Scientist: The target is a muconolactone isomerase domain-containing protein from Pseudomonadota. Its site combines helices, strands and loops, with hydrophobic side chains alongside charged ones. The binder is a minibinder of 82 residues.

Target sequence: MQYLVMISRSENASSMSVGKQDIEAEAEYVRRLYASGVVRQIWLRAEGGACMISEADDEDRLNQLLSELPLVKSGFLAAPQISQLRSYSGFGPRSN

Starting binder sequence: SPFAFALLFTVENLEGVVNEMVEDVRKLEAAGKLKSPEGQKELRDLLSMRDALSEVARTNPKKAAQYLRLRDIVKELIKKFQ

Computed backbone of the complex, before any changes:
């Protein structure tokens, strides 16, 4: 199943210290999620945070995987918001 | 590159990381390790941070001067590897 994932900085992010090791750990975990096919596409949001297209067996599994992001665990990022995606079928018959 | 995620972070967060990079380069230089594997990894991280800071400055005009100041510090660190 495919999911839209919205990730934002937490309200505490500006008061938190972040080091090189934290950034490396986050990037490495995201790389693993990409290599495994859980993250299909990722963009950085202009206001801060990220947007992903993800694939997982179900939402609970996806939430479990995303909750282990180092910056989610530390509270720098808010809990990811997950929305299941479905094919758009609202077009009906089309004339050619 | 781990620093491609610079948009996740505030400029204050990135200032802390750049300060850490300054100290790490100083230690490498004092130990004669700039050309070592550790030094070359730090150089790759510095190049990535330079590019990331340039990118976030483009997308955040209100704080662009702060990002570019940090980028200029990183550029000076990179020169030490030449």
């Amino acid at each position: 199943m495919q999911y839209l994932v919205m990730i934002s900085r937490s309200e505490n992010a500006s008061s938190m210290s972040v080091g090189k090791q934290d950034i490396e750990a986050e990037a490495e975990y995201v790389r693993r999620l990409y290599a495994s096919g859980v993250v299909r596409q990722i963009w950085l949001r202009a206001e801060g945070g990220a947007c992903m297209i993800s694939e997982a067996d179900d939402e609970d599994r996806l939430n479990q995987l995303l909750s282990e992001l180092p910056l989610v665990k530390s509270g720098f990022l808010a809990a990811p918001q997950i929305s299941q995606l479905r094919s758009y079928s609202g077009f009906g018959p089309r004339s050619n | 590159s781990p620093f491609a995620f610079a948009l996740l972070f505030t400029v204050e967060n990135l200032e802390g990381v750049v300060n850490e990079m300054v100290e790490d380069v100083r230690k490498l230089e004092a130990a004669g390790k700039l050309k070592s594997p550790e030094g070359q990894k730090e150089l790759r991280d510095l190049l990535s941070m330079r590019d990331a800071l340039s990118e976030v400055a483009r997308t955040n005009p209100k704080k662009a001067a702060q990002y570019l100041r940090l980028r200029d510090i990183v550029k000076e660190l990179i020169k030490k590897f030449q």

Colleague: Every complex here is a computed model, and every binding outcome is a prediction drawn from it, not a measurement. Each variant is compared with the parent sequence, the best design up to that point.

Scientist: Binder Pro2 sits in a loop against target Glu24. What does Pro2 to Asn do?

Colleague: The modelled interface is essentially unchanged, so Pro2 stays. Asn keeps the contact with target Glu24, reaches Ala27 and hydrogen-bonds to Arg31, but these additions bring no clear predicted benefit.

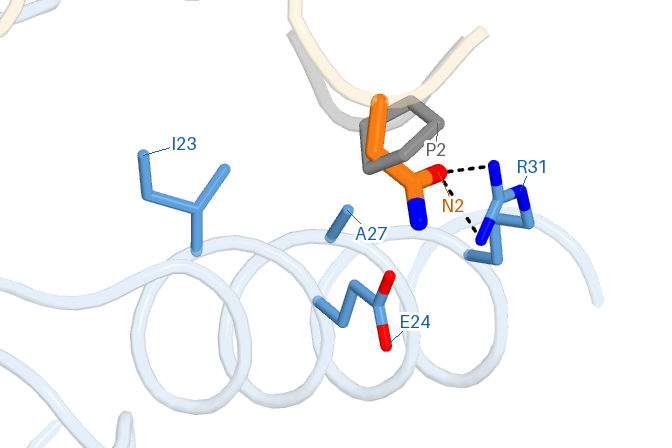
Binder Pro2 to Asn, with the old side chain in gray, the new one in orange, and target Glu24, Ala27 and Arg31 in blue. Each close-up shows one of several predicted models, with close polar atoms joined by dashes; the text counts only contacts that most of the models share.

Scientist: In the binder's first helix, Leu8 touches target Gly49 and makes a backbone hydrogen bond to Arg9. Binder Leu34, in a loop, has no lasting target contact. What about Leu8 to Phe with Leu34 to Phe?

Colleague: The modelled interface deteriorates, and neither is kept. Phe8 retains the backbone bond and meets target Leu44, Gly49, Ala50 and Leu77. That broader packing does not explain the decline, which could come from either replacement.

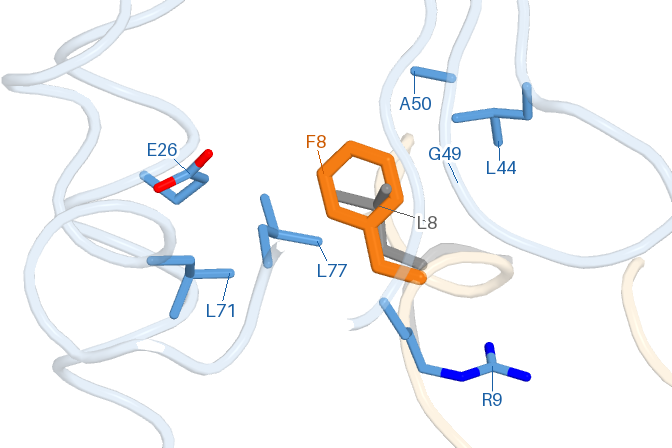
Binder Leu8 to Phe among target Arg9, Leu44, Gly49, Ala50 and Leu77.

Scientist: Asn13, in the binder's second helix, hydrogen-bonds to the backbone of target Met16 and touches Val18 and Phe76. Suppose Asn13 to Gln comes with Leu8 to Trp?

Colleague: That pair improves the modelled interface, and both enter the parent sequence. Trp8 keeps the bond to target Arg9, adds one to the Gly49 backbone, and lies against Glu26, Leu44, Gly48, Gly49, Leu71, Phe76 and Leu77. Binder Gln13 bonds to the backbones of target Ala13 and Met16 and touches Ser14, while binder Leu7 loses its backbone bond to target Arg9. The indole probably suits this pocket by combining a broad ring with a hydrogen-bond donor, though the credit cannot be divided between the replacements.

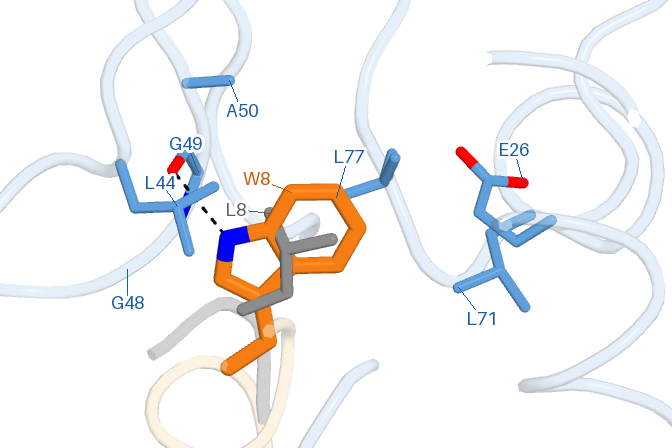
Binder Leu8 to Trp among target Glu26, Leu44, Gly49, Leu71 and Leu77.

Scientist: That leaves Leu7, in the binder's first helix, resting on target Leu44. How does Leu7 to Asn fare?

Colleague: The modelled interface improves, and Asn7 is carried forward. It gives up the packing on target Leu44 and hydrogen-bonds to the backbone of Arg45. A small amide seems to suit this spot because it can pair with a strand backbone, which a leucine side chain cannot.

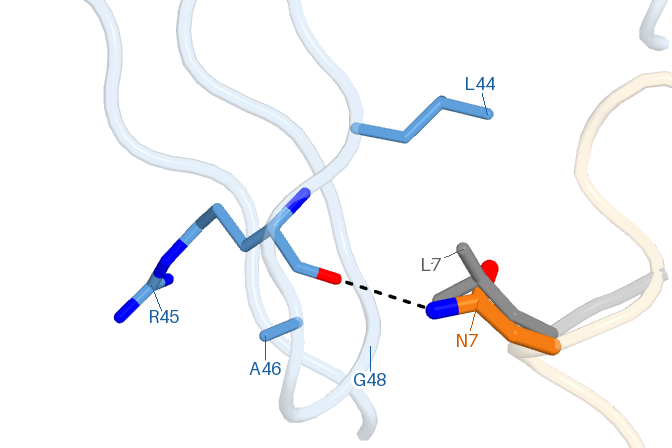
Binder Leu7 to Asn beside target Leu44, Arg45 and Ala46.

Scientist: Binder Phe3, in the opening loop, leans on target Ile23. What happens with Phe3 to Lys?

Colleague: The modelled interface deteriorates sharply, so Phe3 stays. Lys finds no stable partner, and two other contacts disappear: binder Phe5 with target Ile23, and binder Phe9 with target Leu71. A flexible, charged chain is probably poor cover for isoleucine, and the ring may also support its aromatic neighbours.

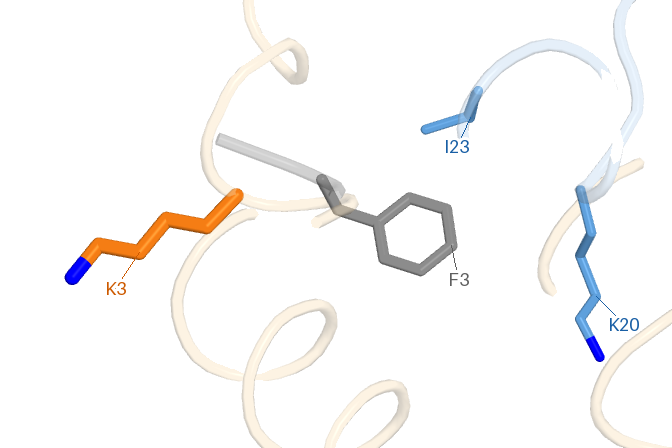
Binder Phe3 to Lys near target Lys20 and Ile23.

Scientist: Phe9, in the loop after the binder's first helix, contacts target Val18, Ile23, Leu71 and Phe76. What comes of Phe9 to Arg?

Colleague: A large deterioration of the modelled interface, and the variant is dropped. The binder cannot be placed reliably, so there are no new contacts to describe. Burying a charge among those hydrophobic side chains is the likely problem.

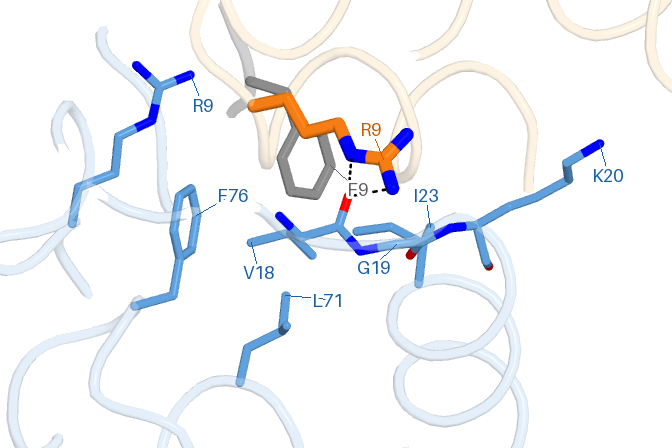
Binder Phe9 to Arg with target Val18, Ile23, Leu71 and Phe76.

Scientist: Take Phe9 to Ile at that same patch, together with Gln13 to Phe, where the glutamine bonds to the backbones of target Ala13 and Met16. What is predicted?

Colleague: The modelled interface deteriorates greatly, and the parent sequence stands. The binder's position is again uncertain. Ile may fill the patch less fully, and a phenyl ring cannot make the amide's hydrogen bonds, but either change could be responsible.

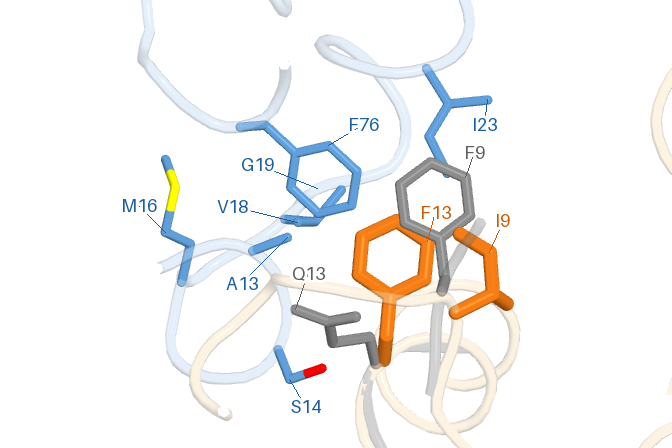
Binder Phe9 to Ile and Gln13 to Phe, laid onto the parent's pose, near target Ala13, Met16, Val18, Ile23 and Phe76.

Scientist: Ala4, in the binder's first helix, only grazes target Leu44. What if Ala4 to Gly accompanies Gln13 to Asn, which shortens the amide reaching the target backbone?

Colleague: Here the modelled interface deteriorates markedly, and neither is adopted. Gly4 still grazes target Leu44. Asn13 bonds to target Met16 and regains Val18 and Phe76, but misses Ala13. Binder Asn7 picks up target Arg9 and Leu44, while binder Trp8 trades target Gly48, Leu71 and Phe76 for Ala50. Glycine may loosen the helix, or the shorter amide may shift how the binder sits.

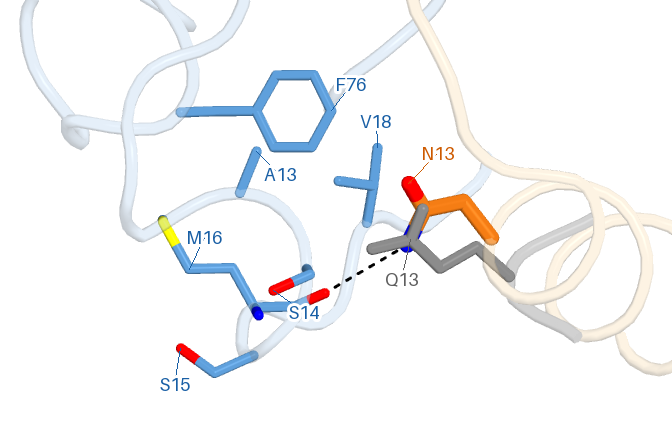
Binder Gln13 to Asn beside target Ala13, Met16, Val18 and Phe76.

Scientist: Binder Pro2 still rests against target Glu24. How does Pro2 to Asn do in the present parent sequence?

Colleague: This time the modelled interface improves, and Asn2 is kept. It touches target Glu24 and Ala27 and hydrogen-bonds to Arg31, just as before, so its own contacts do not explain the difference. Its value apparently depends on the background, which now includes binder Asn7, Trp8 and Gln13.

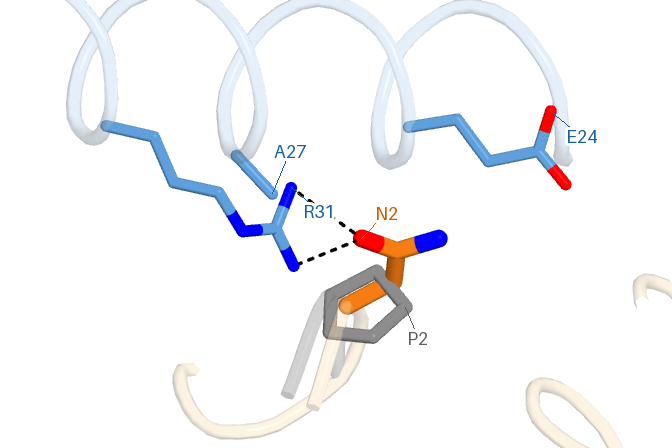
Binder Pro2 to Asn beside target Glu24, Ala27 and Arg31.

Scientist: Glu20, in the binder's second helix, lies against target Gly19 and Lys20 and hydrogen-bonds to that lysine's backbone. What about Glu20 to Ile?

Colleague: The modelled interface deteriorates severely, so the glutamate remains. Ile still touches target Lys20 but loses Gly19 and the hydrogen bond, while binder Gln13 gains a contact with target Val18. The carboxylate probably accepts a bond from a backbone NH at the start of the target helix, something a hydrocarbon cannot do.

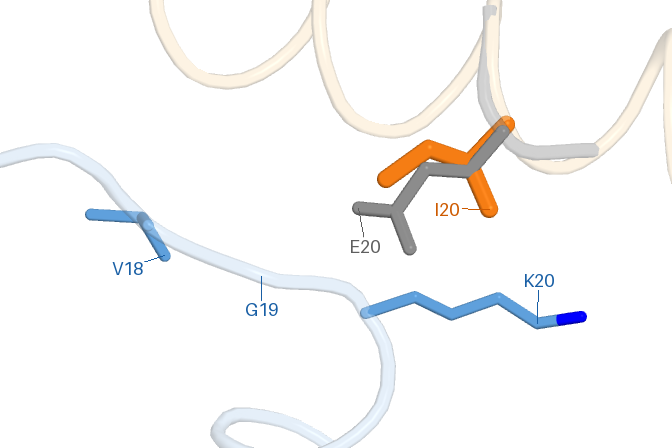
Binder Glu20 to Ile near target Val18, Gly19 and Lys20.

Scientist: Binder Trp8 spans target Leu44, Gly48, Gly49, Leu71, Phe76 and Leu77, with hydrogen bonds to Arg9 and Gly49. Where does Trp8 to Met lead?

Colleague: To a deterioration of the modelled interface, so Trp8 is retained. Met keeps the backbone bond to target Arg9 but packs only against Gly49 and Ala50, and the bond to Gly49 is gone. Binder Phe5 also loses target Leu44, and binder Met21 loses target Lys20. Being hydrophobic seems insufficient here without the indole's breadth and its NH.

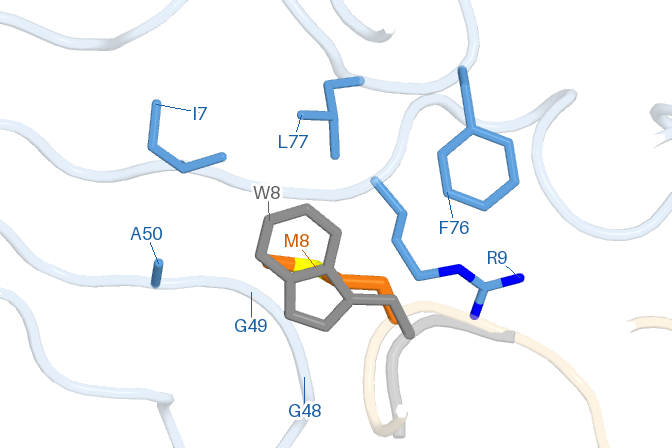
Binder Trp8 to Met among target Arg9, Gly49, Ala50, Phe76 and Leu77.

Scientist: Consider Ala4 to Leu, at the edge of target Leu44, with Glu20 to Pro, where the glutamate holds target Gly19 and Lys20. How does that variant compare?

Colleague: Its modelled interface deteriorates steeply, and it is set aside. Leu4 hardly reaches target Leu44, and Pro20 has no persistent contact. Binder Asn2, Phe5 and Phe9 lose target Ala27, Ile23 and Leu71 respectively, and binder Lys41 comes close to the like-charged target Lys20. Proline removes the hydrogen bond and may distort the helix, although the bulkier Leu4 could contribute too.

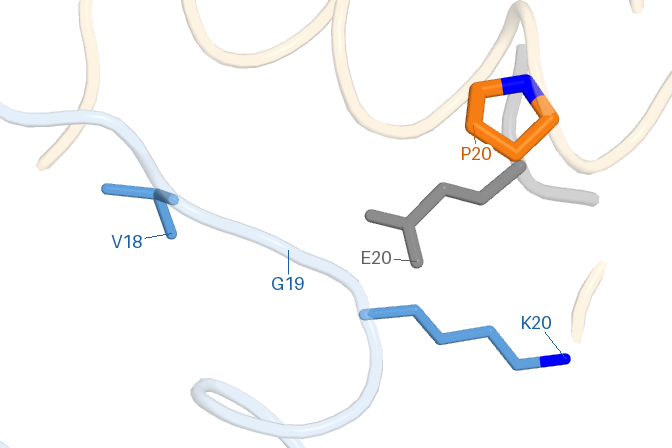
Binder Glu20 to Pro near target Val18, Gly19 and Lys20.

Scientist: Back at binder Phe3, which covers target Ile23, what does Phe3 to Asp give?

Colleague: The modelled interface deteriorates heavily, and Phe3 stays. Asp only brushes target Ile23, binder Phe9 loses target Leu71, and binder Met21 loses target Lys20. Since both charges fare badly in the predictions, the missing hydrophobic ring is a likelier cause than the sign of the charge.

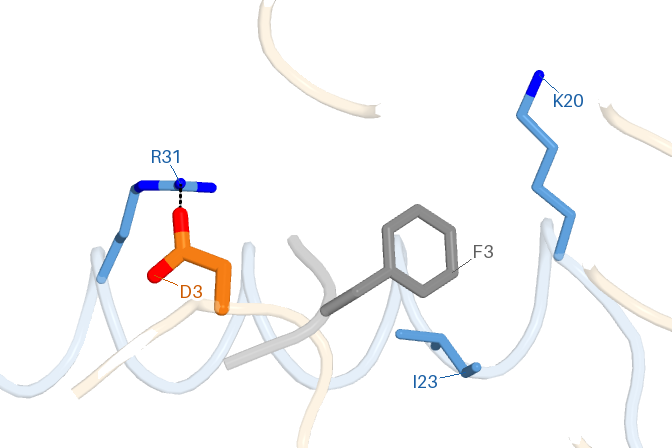
Binder Phe3 to Asp with target Lys20, Ile23 and Arg31.

Scientist: And Phe3 to Leu, facing target Ile23, combined with Ala4 to Gln, on the fringe of target Leu44?

Colleague: With those two the modelled interface deteriorates substantially, and neither is kept. Leu3 does pack against target Ile23, while Gln4 remains marginal. However, binder Asn2 loses its bond to target Arg31, and binder Phe5 and Trp8 lose target Ile23 and Phe76 respectively. The ring's shape may help position this whole segment, but the glutamine prevents a clean reading.

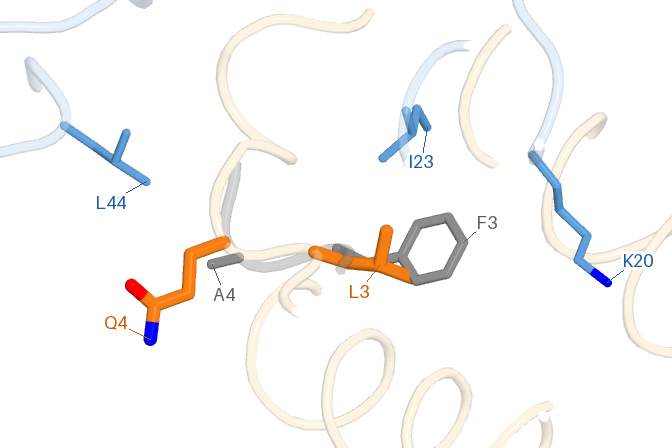
Binder Phe3 to Leu and Ala4 to Gln near target Lys20, Ile23 and Leu44.

Scientist: Lys27, in the binder's second helix, makes no sustained contact with the target. What is the effect of Lys27 to Glu?

Colleague: The modelled interface holds about level, and the parent sequence keeps Lys27. Glu finds no partner either, so the position is probably too far from the target for a charge reversal to matter.

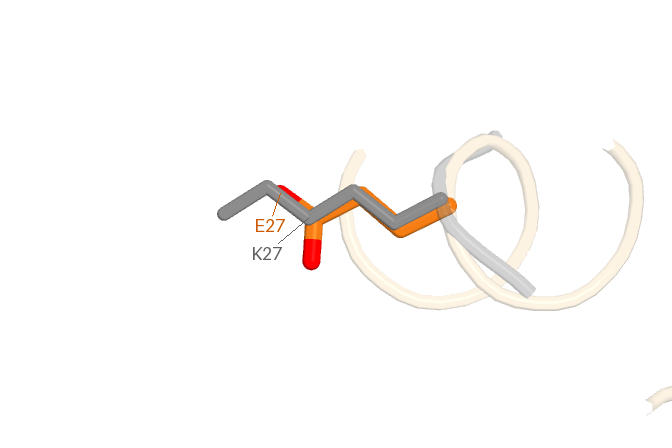
Binder Lys27 to Glu, with no target residue near enough to be drawn.

Scientist: Ser1, at the tip of the binder's opening loop, just skims target Arg31. What about Ser1 to Gln?

Colleague: There is little change in the modelled interface, so Ser1 stays. Gln likewise makes only glancing contact with target Arg31, perhaps because a chain end is too mobile to hold it in place.

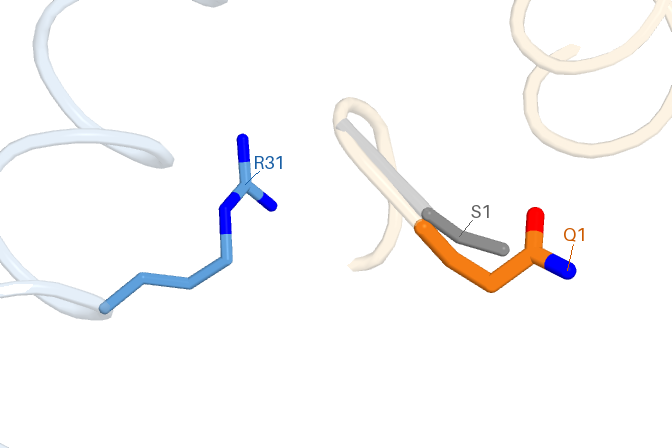
Binder Ser1 to Gln near target Arg31.

Scientist: Binder Phe9 sits among target Val18, Ile23, Leu71 and Phe76. How does Phe9 to Met turn out?

Colleague: The modelled interface deteriorates strongly, and Phe9 is retained. Met reaches target Val18 and Ile23 but not Leu71 or Phe76, while binder Trp8 adds a contact with target Ala50. The ring appears to bridge the two sides of this patch in a way a slimmer side chain does not.

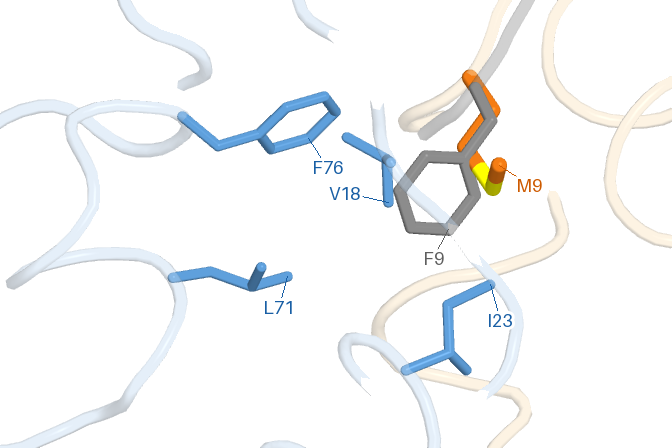
Binder Phe9 to Met among target Val18, Ile23, Leu71 and Phe76.

Scientist: Which design is best overall?

Colleague: The one carrying Pro2 to Asn, Leu7 to Asn, Leu8 to Trp and Asn13 to Gln. Its modelled interface is greatly improved over the start and is predicted with confidence.

Final binder sequence: SNFAFANWFTVEQLEGVVNEMVEDVRKLEAAGKLKSPEGQKELRDLLSMRDALSEVARTNPKKAAQYLRLRDIVKELIKKFQ

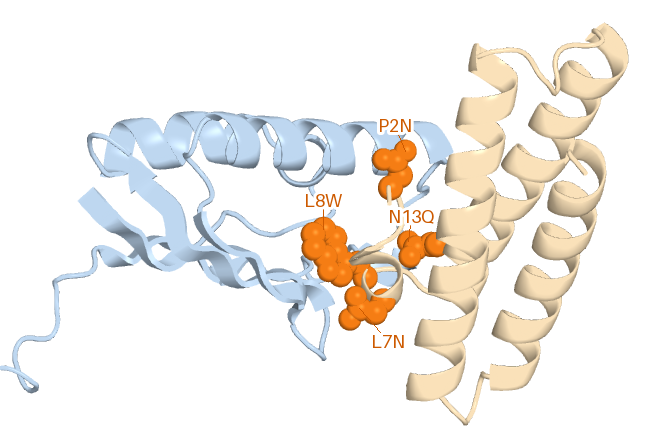
The whole final complex, with the target in pale blue, the binder in pale orange and the side chains that differ from the start as orange spheres.

Scientist: So what does this target want from a binder?

Colleague: The predictions favor an aromatic core: binder Phe3 on target Ile23, binder Phe9 across target Val18, Ile23, Leu71 and Phe76, and binder Trp8 in the pocket by target Leu44, Gly49 and Leu77.

Around it, they favor polar side chains that bond to the target's backbone: binder Asn7 to target Arg45, binder Glu20 to target Lys20, and probably binder Gln13 to target Ala13 and Met16, though that position never changes alone. Binder Asn2, bonding to target Arg31, helps in the later background only. Salt bridges from binder Asp24 and Glu42 to target Lys20, and from binder Lys41 to target Glu24, are present but untested.

The predictions argue against charges at binder positions 3 and 9, methionine in place of the rings at 8 and 9, and giving up the hydrogen bond at 20. The replacements at peripheral positions 1 and 27 offer no clear gain.